Q: What surface does the binder cover on its target, the MIT domain of the calpain-like protease palB from Emericella nidulans?

The target: MSRTSSAPSQKSLISRALKAERDVITASSQSQALDAAIDAAEHYMKALALTSSSKDRNVLDAKCKEWLTRAEKIKGSEDWRSVA

The starting antibody Fv: VH: EVQLVQSGAEVKKPGESLKISCKGSGYTFTSNRMGWVRQMPGKGLEWMGIIRLDDSDTRYSPSFQGQVTISADKSITTAYLQWSSLKASDTAMYYCARSYYYRAFAYWGQGTLVTVSS VL: DIVMTQTPLSSPVTLGQPASISCRSSQSNPLLQPLAGLSWLQQRPGQPPRLLIYDISKRASGVPDRFSGSGAGTDFTLKISRVEAEDVGVYYCMQSLFTLYTFGGGTKVEIK

This is the structural model for those sequences.
Amino acid sequence: MSRTSSAPSQKSLISRALKAERDVITASSQSQALDAAIDAAEHYMKALALTSSSKDRNVLDAKCKEWLTRAEKIKGSEDWRSVA
Amino acid sequence: EVQLVQSGAEVKKPGESLKISCKGSGYTFTSNRMGWVRQMPGKGLEWMGIIRLDDSDTRYSPSFQGQVTISADKSITTAYLQWSSLKASDTAMYYCARSYYYRAFAYWGQGTLVTVSS
Amino acid sequence: DIVMTQTPLSSPVTLGQPASISCRSSQSNPLLQPLAGLSWLQQRPGQPPRLLIYDISKRASGVPDRFSGSGAGTDFTLKISRVEAEDVGVYYCMQSLFTLYTFGGGTKVEIK
Repeated sequence: MSRTSSAPSQKSLISRALKAERDVITASSQSQALDAAIDAAEHYMKALALTSSSKDRNVLDAKCKEWLTRAEKIKGSEDWRSVA
Repeated sequence: EVQLVQSGAEVKKPGESLKISCKGSGYTFTSNRMGWVRQMPGKGLEWMGIIRLDDSDTRYSPSFQGQVTISADKSITTAYLQWSSLKASDTAMYYCARSYYYRAFAYWGQGTLVTVSS
Repeated sequence: DIVMTQTPLSSPVTLGQPASISCRSSQSNPLLQPLAGLSWLQQRPGQPPRLLIYDISKRASGVPDRFSGSGAGTDFTLKISRVEAEDVGVYYCMQSLFTLYTFGGGTKVEIK
């Protein structure tokens, strides 16, 4: 069975993460904001997996953890816009 | 009202190709994910993969990676599941499901029965 | 990879009596647990699955309040306070973690 070859690059994953961050800002519901925040964290995590530079890995790890934390706050808050 | 309508039942022979579809309606397509789920006769549910319609970001279960192709046409809010060469063991019910609130599968298609036999 | 273990495999219940279904996740990373989704599905005979519970304990639209979900960490429970004839079917837990989705093996609820 041949393998698919369409896996995104590290650069593409970071671009998708940045778009997801923007989608949190423009979200019209808590559920949309939460989904976008989780997307951001996921894309940073996948970009980290493709990154070998220790300096770049530290930056991506910090971004991933930041967005996991923001997602938790969005999930737990009735005033989700203030924590997004 | 949200609906997922799947293409009709298929009777195929081993080695044939097949592409089945799932069309969504009744909602605004923003950041939507459409999953494919297999249910073999008398068995439980198996997640096959998921696609985000707006950018075609696709993920497969390890068990199905390389076995099927998941694709989408966002202009008609449709996701596809495709085999290049069917096997008798592909005989199953195939469901599409829309991932929504907290990544749950809130909406399900009616199923597409695929029968592969000589 | 996540493994979801459901017990019991079969739950025969007298009409009007409670039923309780357990689901255990092998996902144990405490950084990811708060965001890993946990849901419950019902599949009546001959029908597609139907979402009952999402995010551990929130009922989906149109789901009667006799269905309740609870749990934390790796251990989750679906309860039916008073089983009705229409509750016959197979119940699945599902956990989602980012793009990885895993179903439990299912629990058949039937009237005895």

A: A mostly helical face. Numbering each chain sequentially, the target's acidic Asp35 and Asp39 meet heavy-chain arginines, while its nonpolar Ile38, Met45 and Leu68 lie under the light chain. Every structure and outcome here is computed, not measured.

Q: With heavy Phe29Leu and Ser99Gln, how does the mutant compare with the start?

A: It is predicted to bind better and becomes the baseline. Heavy Gln99 hydrogen-bonds to target Asp35, which the shorter serine apparently cannot reach. Heavy position 29 has no steady contact either way, though an indirect contribution remains possible.

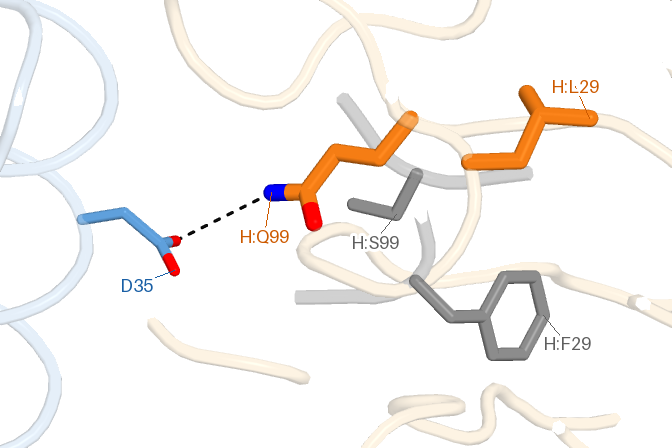
Heavy Ser99Gln and Phe29Leu with target Asp35, showing old side chains in gray, new ones in orange and the target in blue. Only one of the repeated predictions is pictured each time, with dashes for its possible hydrogen bonds; the text counts only contacts that most of the models share.

Q: Does the mutant with heavy Thr28Ser, Asp54Ser and Gln99Gly retain less affinity than that baseline?

A: No, predicted affinity is about the same, so the baseline stays. Glycine gives up the bond to target Asp35, and the other two positions have no steady contact before or after. New hydrogen bonds from the first heavy loop to target Ser31 and Gln32 may compensate.

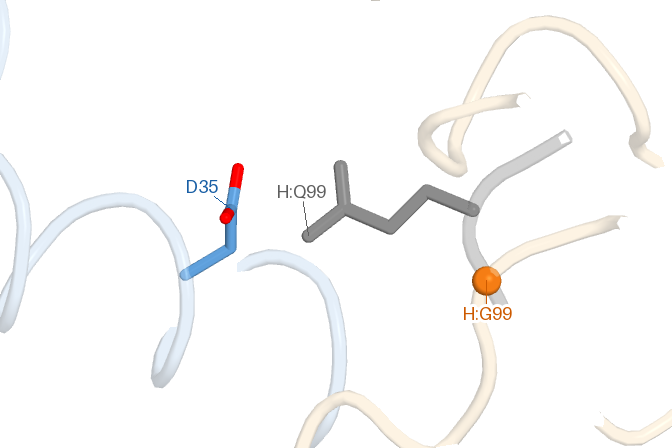
Heavy Gln99Gly beside target Asp35.

Q: Would heavy Ser31Asn and Tyr101Ser be a gain or a loss for binding?

A: A predicted loss. Heavy Asn31 gains a hydrogen bond to target Asp35, and heavy Ser101 bonds to target Ser31, where the tyrosine ring formerly rests. However, neighboring heavy Tyr102 loses contact with target Lys75, which may offset those additions.

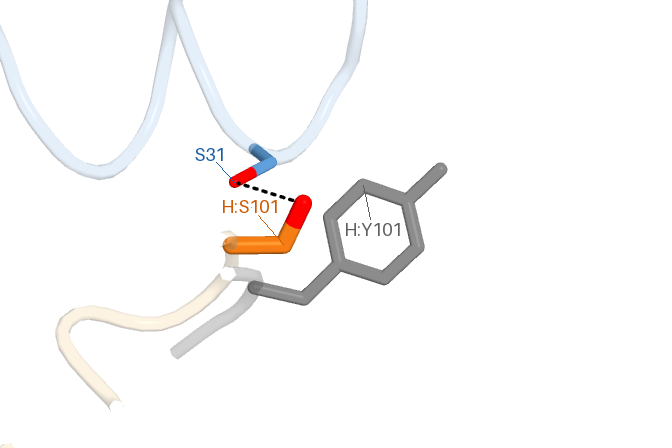
Heavy Tyr101Ser beside target Ser31.

Q: Does heavy Ser31Asn with light Leu31Ile and Phe98Leu compromise recognition?

A: Yes, modelled recognition suffers. Light Phe98 spans target Ile38, Glu42, Met45 and Leu68, whereas leucine keeps only Met45, plausibly leaving the patch underfilled. Heavy Asn31 again bonds to target Asp35, and light residue 31 only grazes target Leu68 in either form.

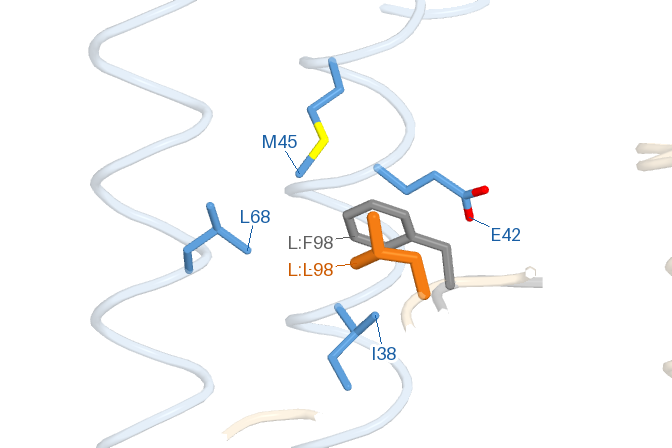
Light Phe98Leu with target Ile38, Glu42, Met45 and Leu68.

Q: Following heavy Tyr100Ser and light Thr99Ser, how does binding compare with the baseline?

A: It is predicted to be comparable, and neither is kept. Light Ser99 retains threonine's hydroxyl and still bonds to target Glu42. Heavy position 100 goes from brushing target Ser31 to bonding it through the backbone.

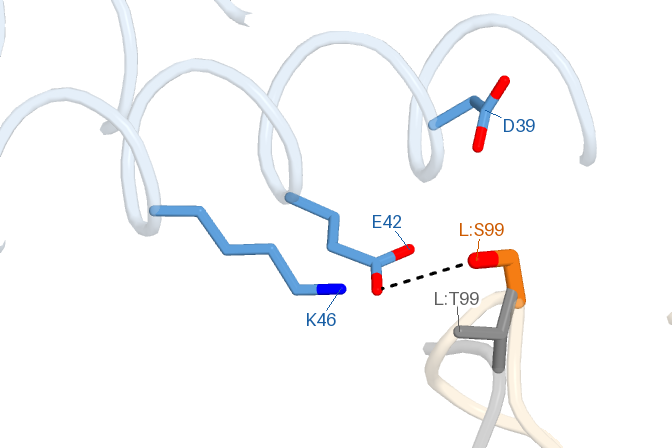
Light Thr99Ser with target Asp39, Glu42 and Lys46.

Q: Do heavy Arg59Asn and Tyr100Gln leave less affinity?

A: No, computed affinity is similar, and the baseline stands. Heavy Arg59 pairs with target Glu42 and bonds to His43, but sits near the target's positive Arg16 and Lys46. Asparagine instead bonds to Lys46, so lost attraction and relieved repulsion may cancel. Heavy Gln100 drops a marginal contact with target Ser31.

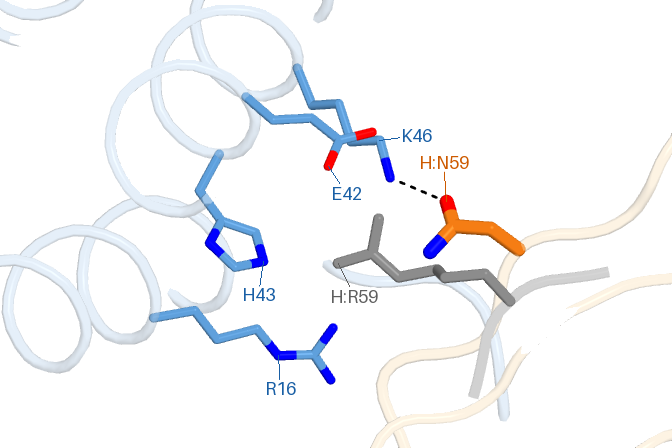
Heavy Arg59Asn with target Arg16, Glu42, His43 and Lys46.

Q: Would heavy Arg103His with light Asp55Ala and Phe98Tyr be a gain or a loss?

A: A large predicted loss. The mutant cannot be placed reliably, so only the old contacts offer clues. Heavy Arg103 forms salt bridges with target Asp35 and Asp39, which a shorter, mostly neutral histidine probably cannot replace. Tyrosine adds a hydroxyl at light Phe98's largely nonpolar site, while light Asp55 only skims target Lys75. No single substitution can be blamed.

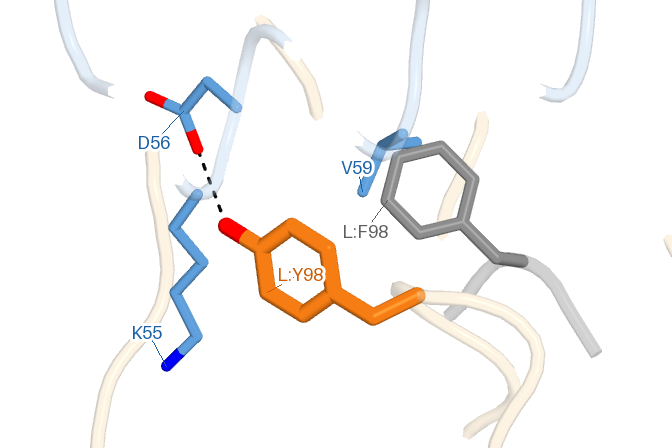
Light Phe98Tyr with target Lys55, Asp56 and Val59, the old binder laid onto the new pose.

Q: Do heavy Tyr101Ser and light Leu100Pro compromise recognition?

A: No, predicted recognition improves, making this the baseline. Heavy Ser101 again trades ring packing for a hydrogen bond to target Ser31. Light position 100 has no steady contact before or after, though proline may stiffen its loop. Elsewhere, heavy Asp55 and Arg59 gain salt bridges to target Lys19 and Asp39, respectively. Since heavy Tyr101Ser also appears in a losing mutant, the accompanying substitution seems to matter.

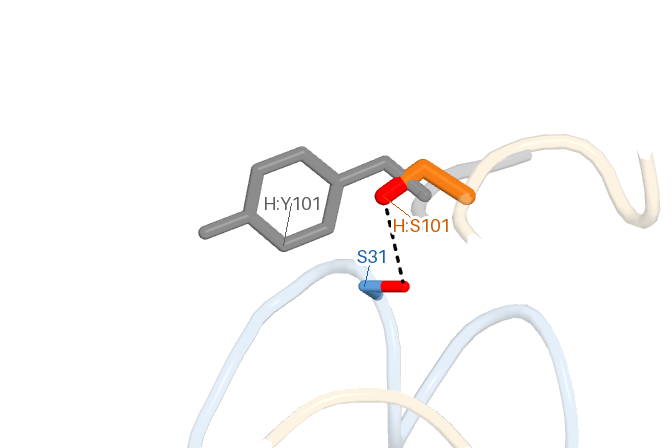
Heavy Tyr101Ser with target Ser31.

Q: After heavy Ser31Asn and Arg33Lys plus light Thr99Ser, how does binding compare?

A: It is modelled as about equal, so the baseline holds. Lysine preserves the positive charge and the salt bridges to target Asp35 and Asp39. Light Ser99 still bonds to target Glu42 and Lys46 but loses threonine's packing against Glu42. Heavy position 31 remains without a steady partner.

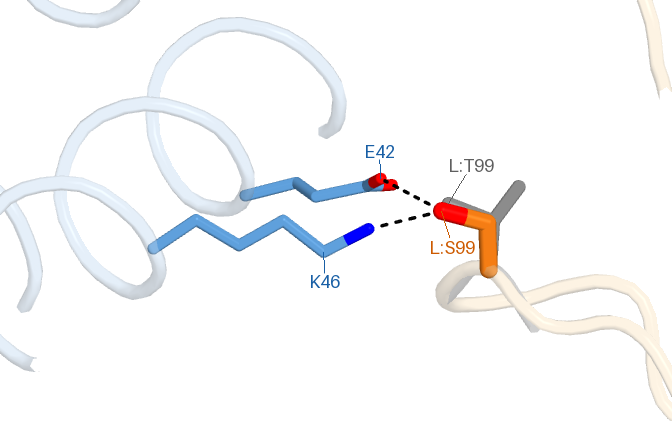
Light Thr99Ser with target Glu42 and Lys46.

Q: Does a mutant with just heavy Arg33Lys and light Thr99Ser retain less affinity?

A: No, expected affinity is again about the same, and nothing carries forward. The salt bridges and hydrogen bonds at both positions persist, suggesting that charge and hydroxyl matter more here than exact shape. Omitting heavy Ser31Asn makes no evident difference.

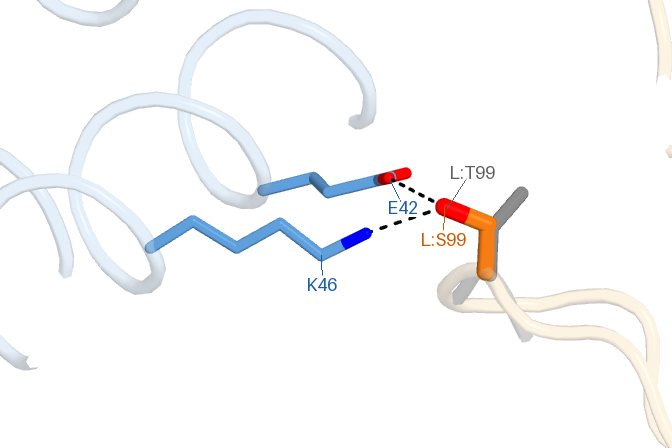
Light Thr99Ser beside target Glu42 and Lys46.

Q: Would light Ala36Ser and Thr99Ser be a gain or a loss?

A: Neither, by prediction, so the baseline is unchanged. Light Ser36 adds only a glancing contact with target Lys75, and light Ser99 maintains the bonds to target Glu42 and Lys46.

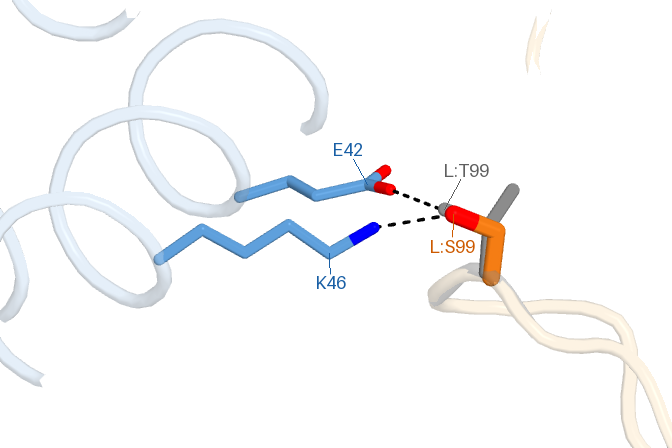
Target Glu42 and Lys46 around light Thr99Ser.

Q: Does heavy Arg52Asn with light Thr99Ser compromise recognition?

A: Yes, predicted recognition weakens. Heavy Arg52, though near the target's positive Lys19, forms a salt bridge with target Asp39; asparagine makes no steady contact. Heavy Arg33 also loses its bridge to target Asp35. Light Ser99 keeps its hydrogen bonds and is tolerated in other mutants, so removing the arginine is the likelier cause.

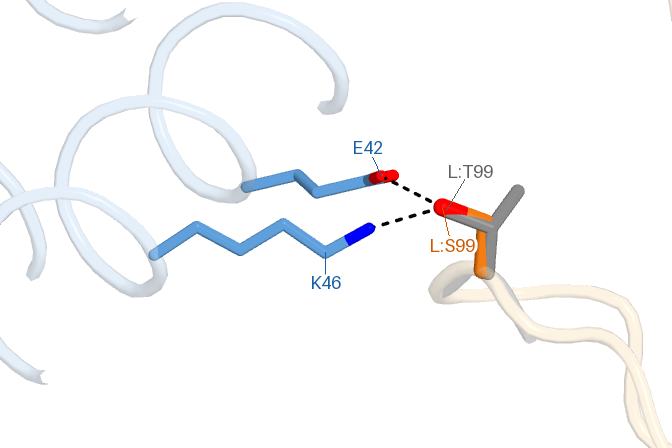
Light Thr99Ser near target Glu42 and Lys46.

Q: With heavy Ser31Asn and Arg33Lys plus light Pro34Ala, how does binding compare?

A: It is predicted to be better, and this becomes the baseline. Heavy Lys33 keeps the bridges to target Asp35 and Asp39, heavy Asn31 now grazes target Gln32, and light Ala34 rests against target Glu72 as proline does. These contacts hardly explain the gain. The same heavy pair is neutral alongside light Thr99Ser, which points tentatively to light Pro34Ala, perhaps through a more flexible loop.

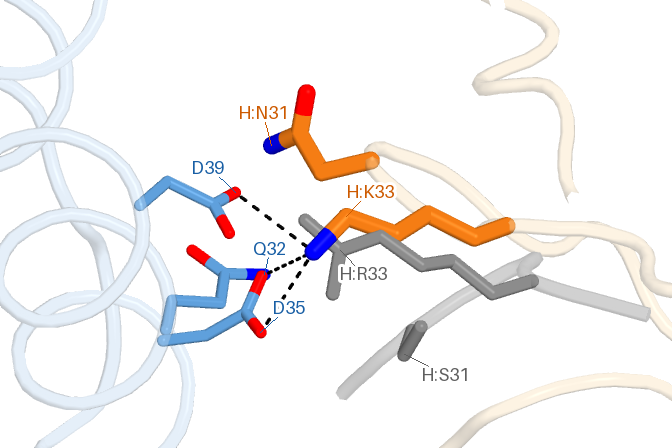
Heavy Arg33Lys and Ser31Asn with target Gln32, Asp35 and Asp39.

Q: Does the mutant with heavy Asn31His and light Leu97Tyr retain less affinity?

A: Yes, computed affinity falls. Light Leu97 nestles against target Ile38, whereas the bulkier tyrosine only brushes Ile38 and Glu42, suggesting a poorer fit. Heavy His31 exchanges a faint contact with target Gln32 for a hydrogen bond to target Ser31. The two effects cannot be separated.

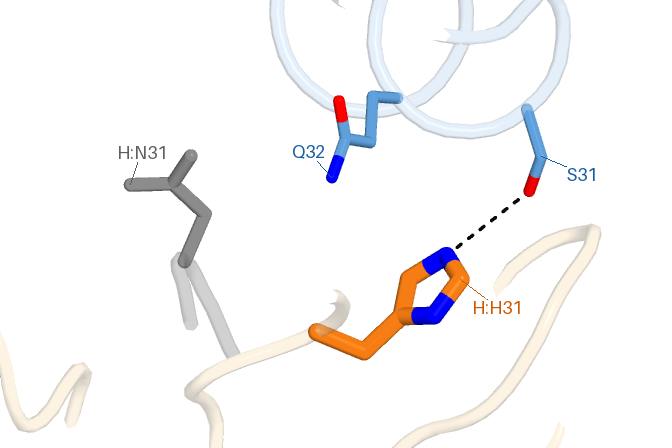
Heavy Asn31His with target Ser31 and Gln32, the old binder laid onto the new pose.

Q: Which design ranks highest overall?

A: The one carrying heavy Phe29Leu, Ser31Asn, Arg33Lys, Ser99Gln and Tyr101Ser with light Pro34Ala and Leu100Pro. It is predicted to bind far better than the start, with a confidently modelled interface.

Its sequence: VH: EVQLVQSGAEVKKPGESLKISCKGSGYTLTNNKMGWVRQMPGKGLEWMGIIRLDDSDTRYSPSFQGQVTISADKSITTAYLQWSSLKASDTAMYYCARQYSYRAFAYWGQGTLVTVSS VL: DIVMTQTPLSSPVTLGQPASISCRSSQSNPLLQALAGLSWLQQRPGQPPRLLIYDISKRASGVPDRFSGSGAGTDFTLKISRVEAEDVGVYYCMQSLFTPYTFGGGTKVEIK

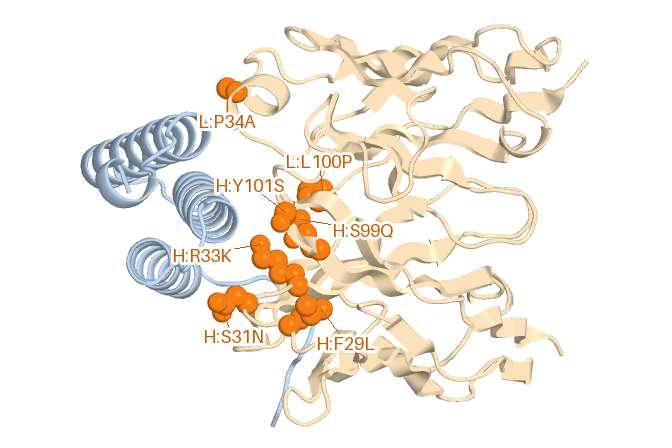
The whole final complex, with the target pale blue, the binder pale orange and side chains that differ from the start as orange spheres.

Q: What does this target want from a binder?

A: The predictions favor positive side chains facing target Asp23, Asp35 and Asp39: arginine at heavy 52 and 103, and lysine or arginine at heavy 33. Beside them, heavy Asp55 and Asp57 complement target Lys19 and Arg16.

They also favor nonpolar packing, with light Leu35, Leu97 and Phe98 around target Ile38, and heavy Tyr102 against target Leu34 and Lys75. A small hydroxyl side chain at light 99, threonine or serine, suits target Glu42 and Lys46.

The changes to avoid, judging from mutants with combined substitutions, are removing the charge at heavy 52 or 103 and resizing light 97 or 98. An extra hydrogen bond near target Ser31 or Asp35 is no guarantee of better predicted binding.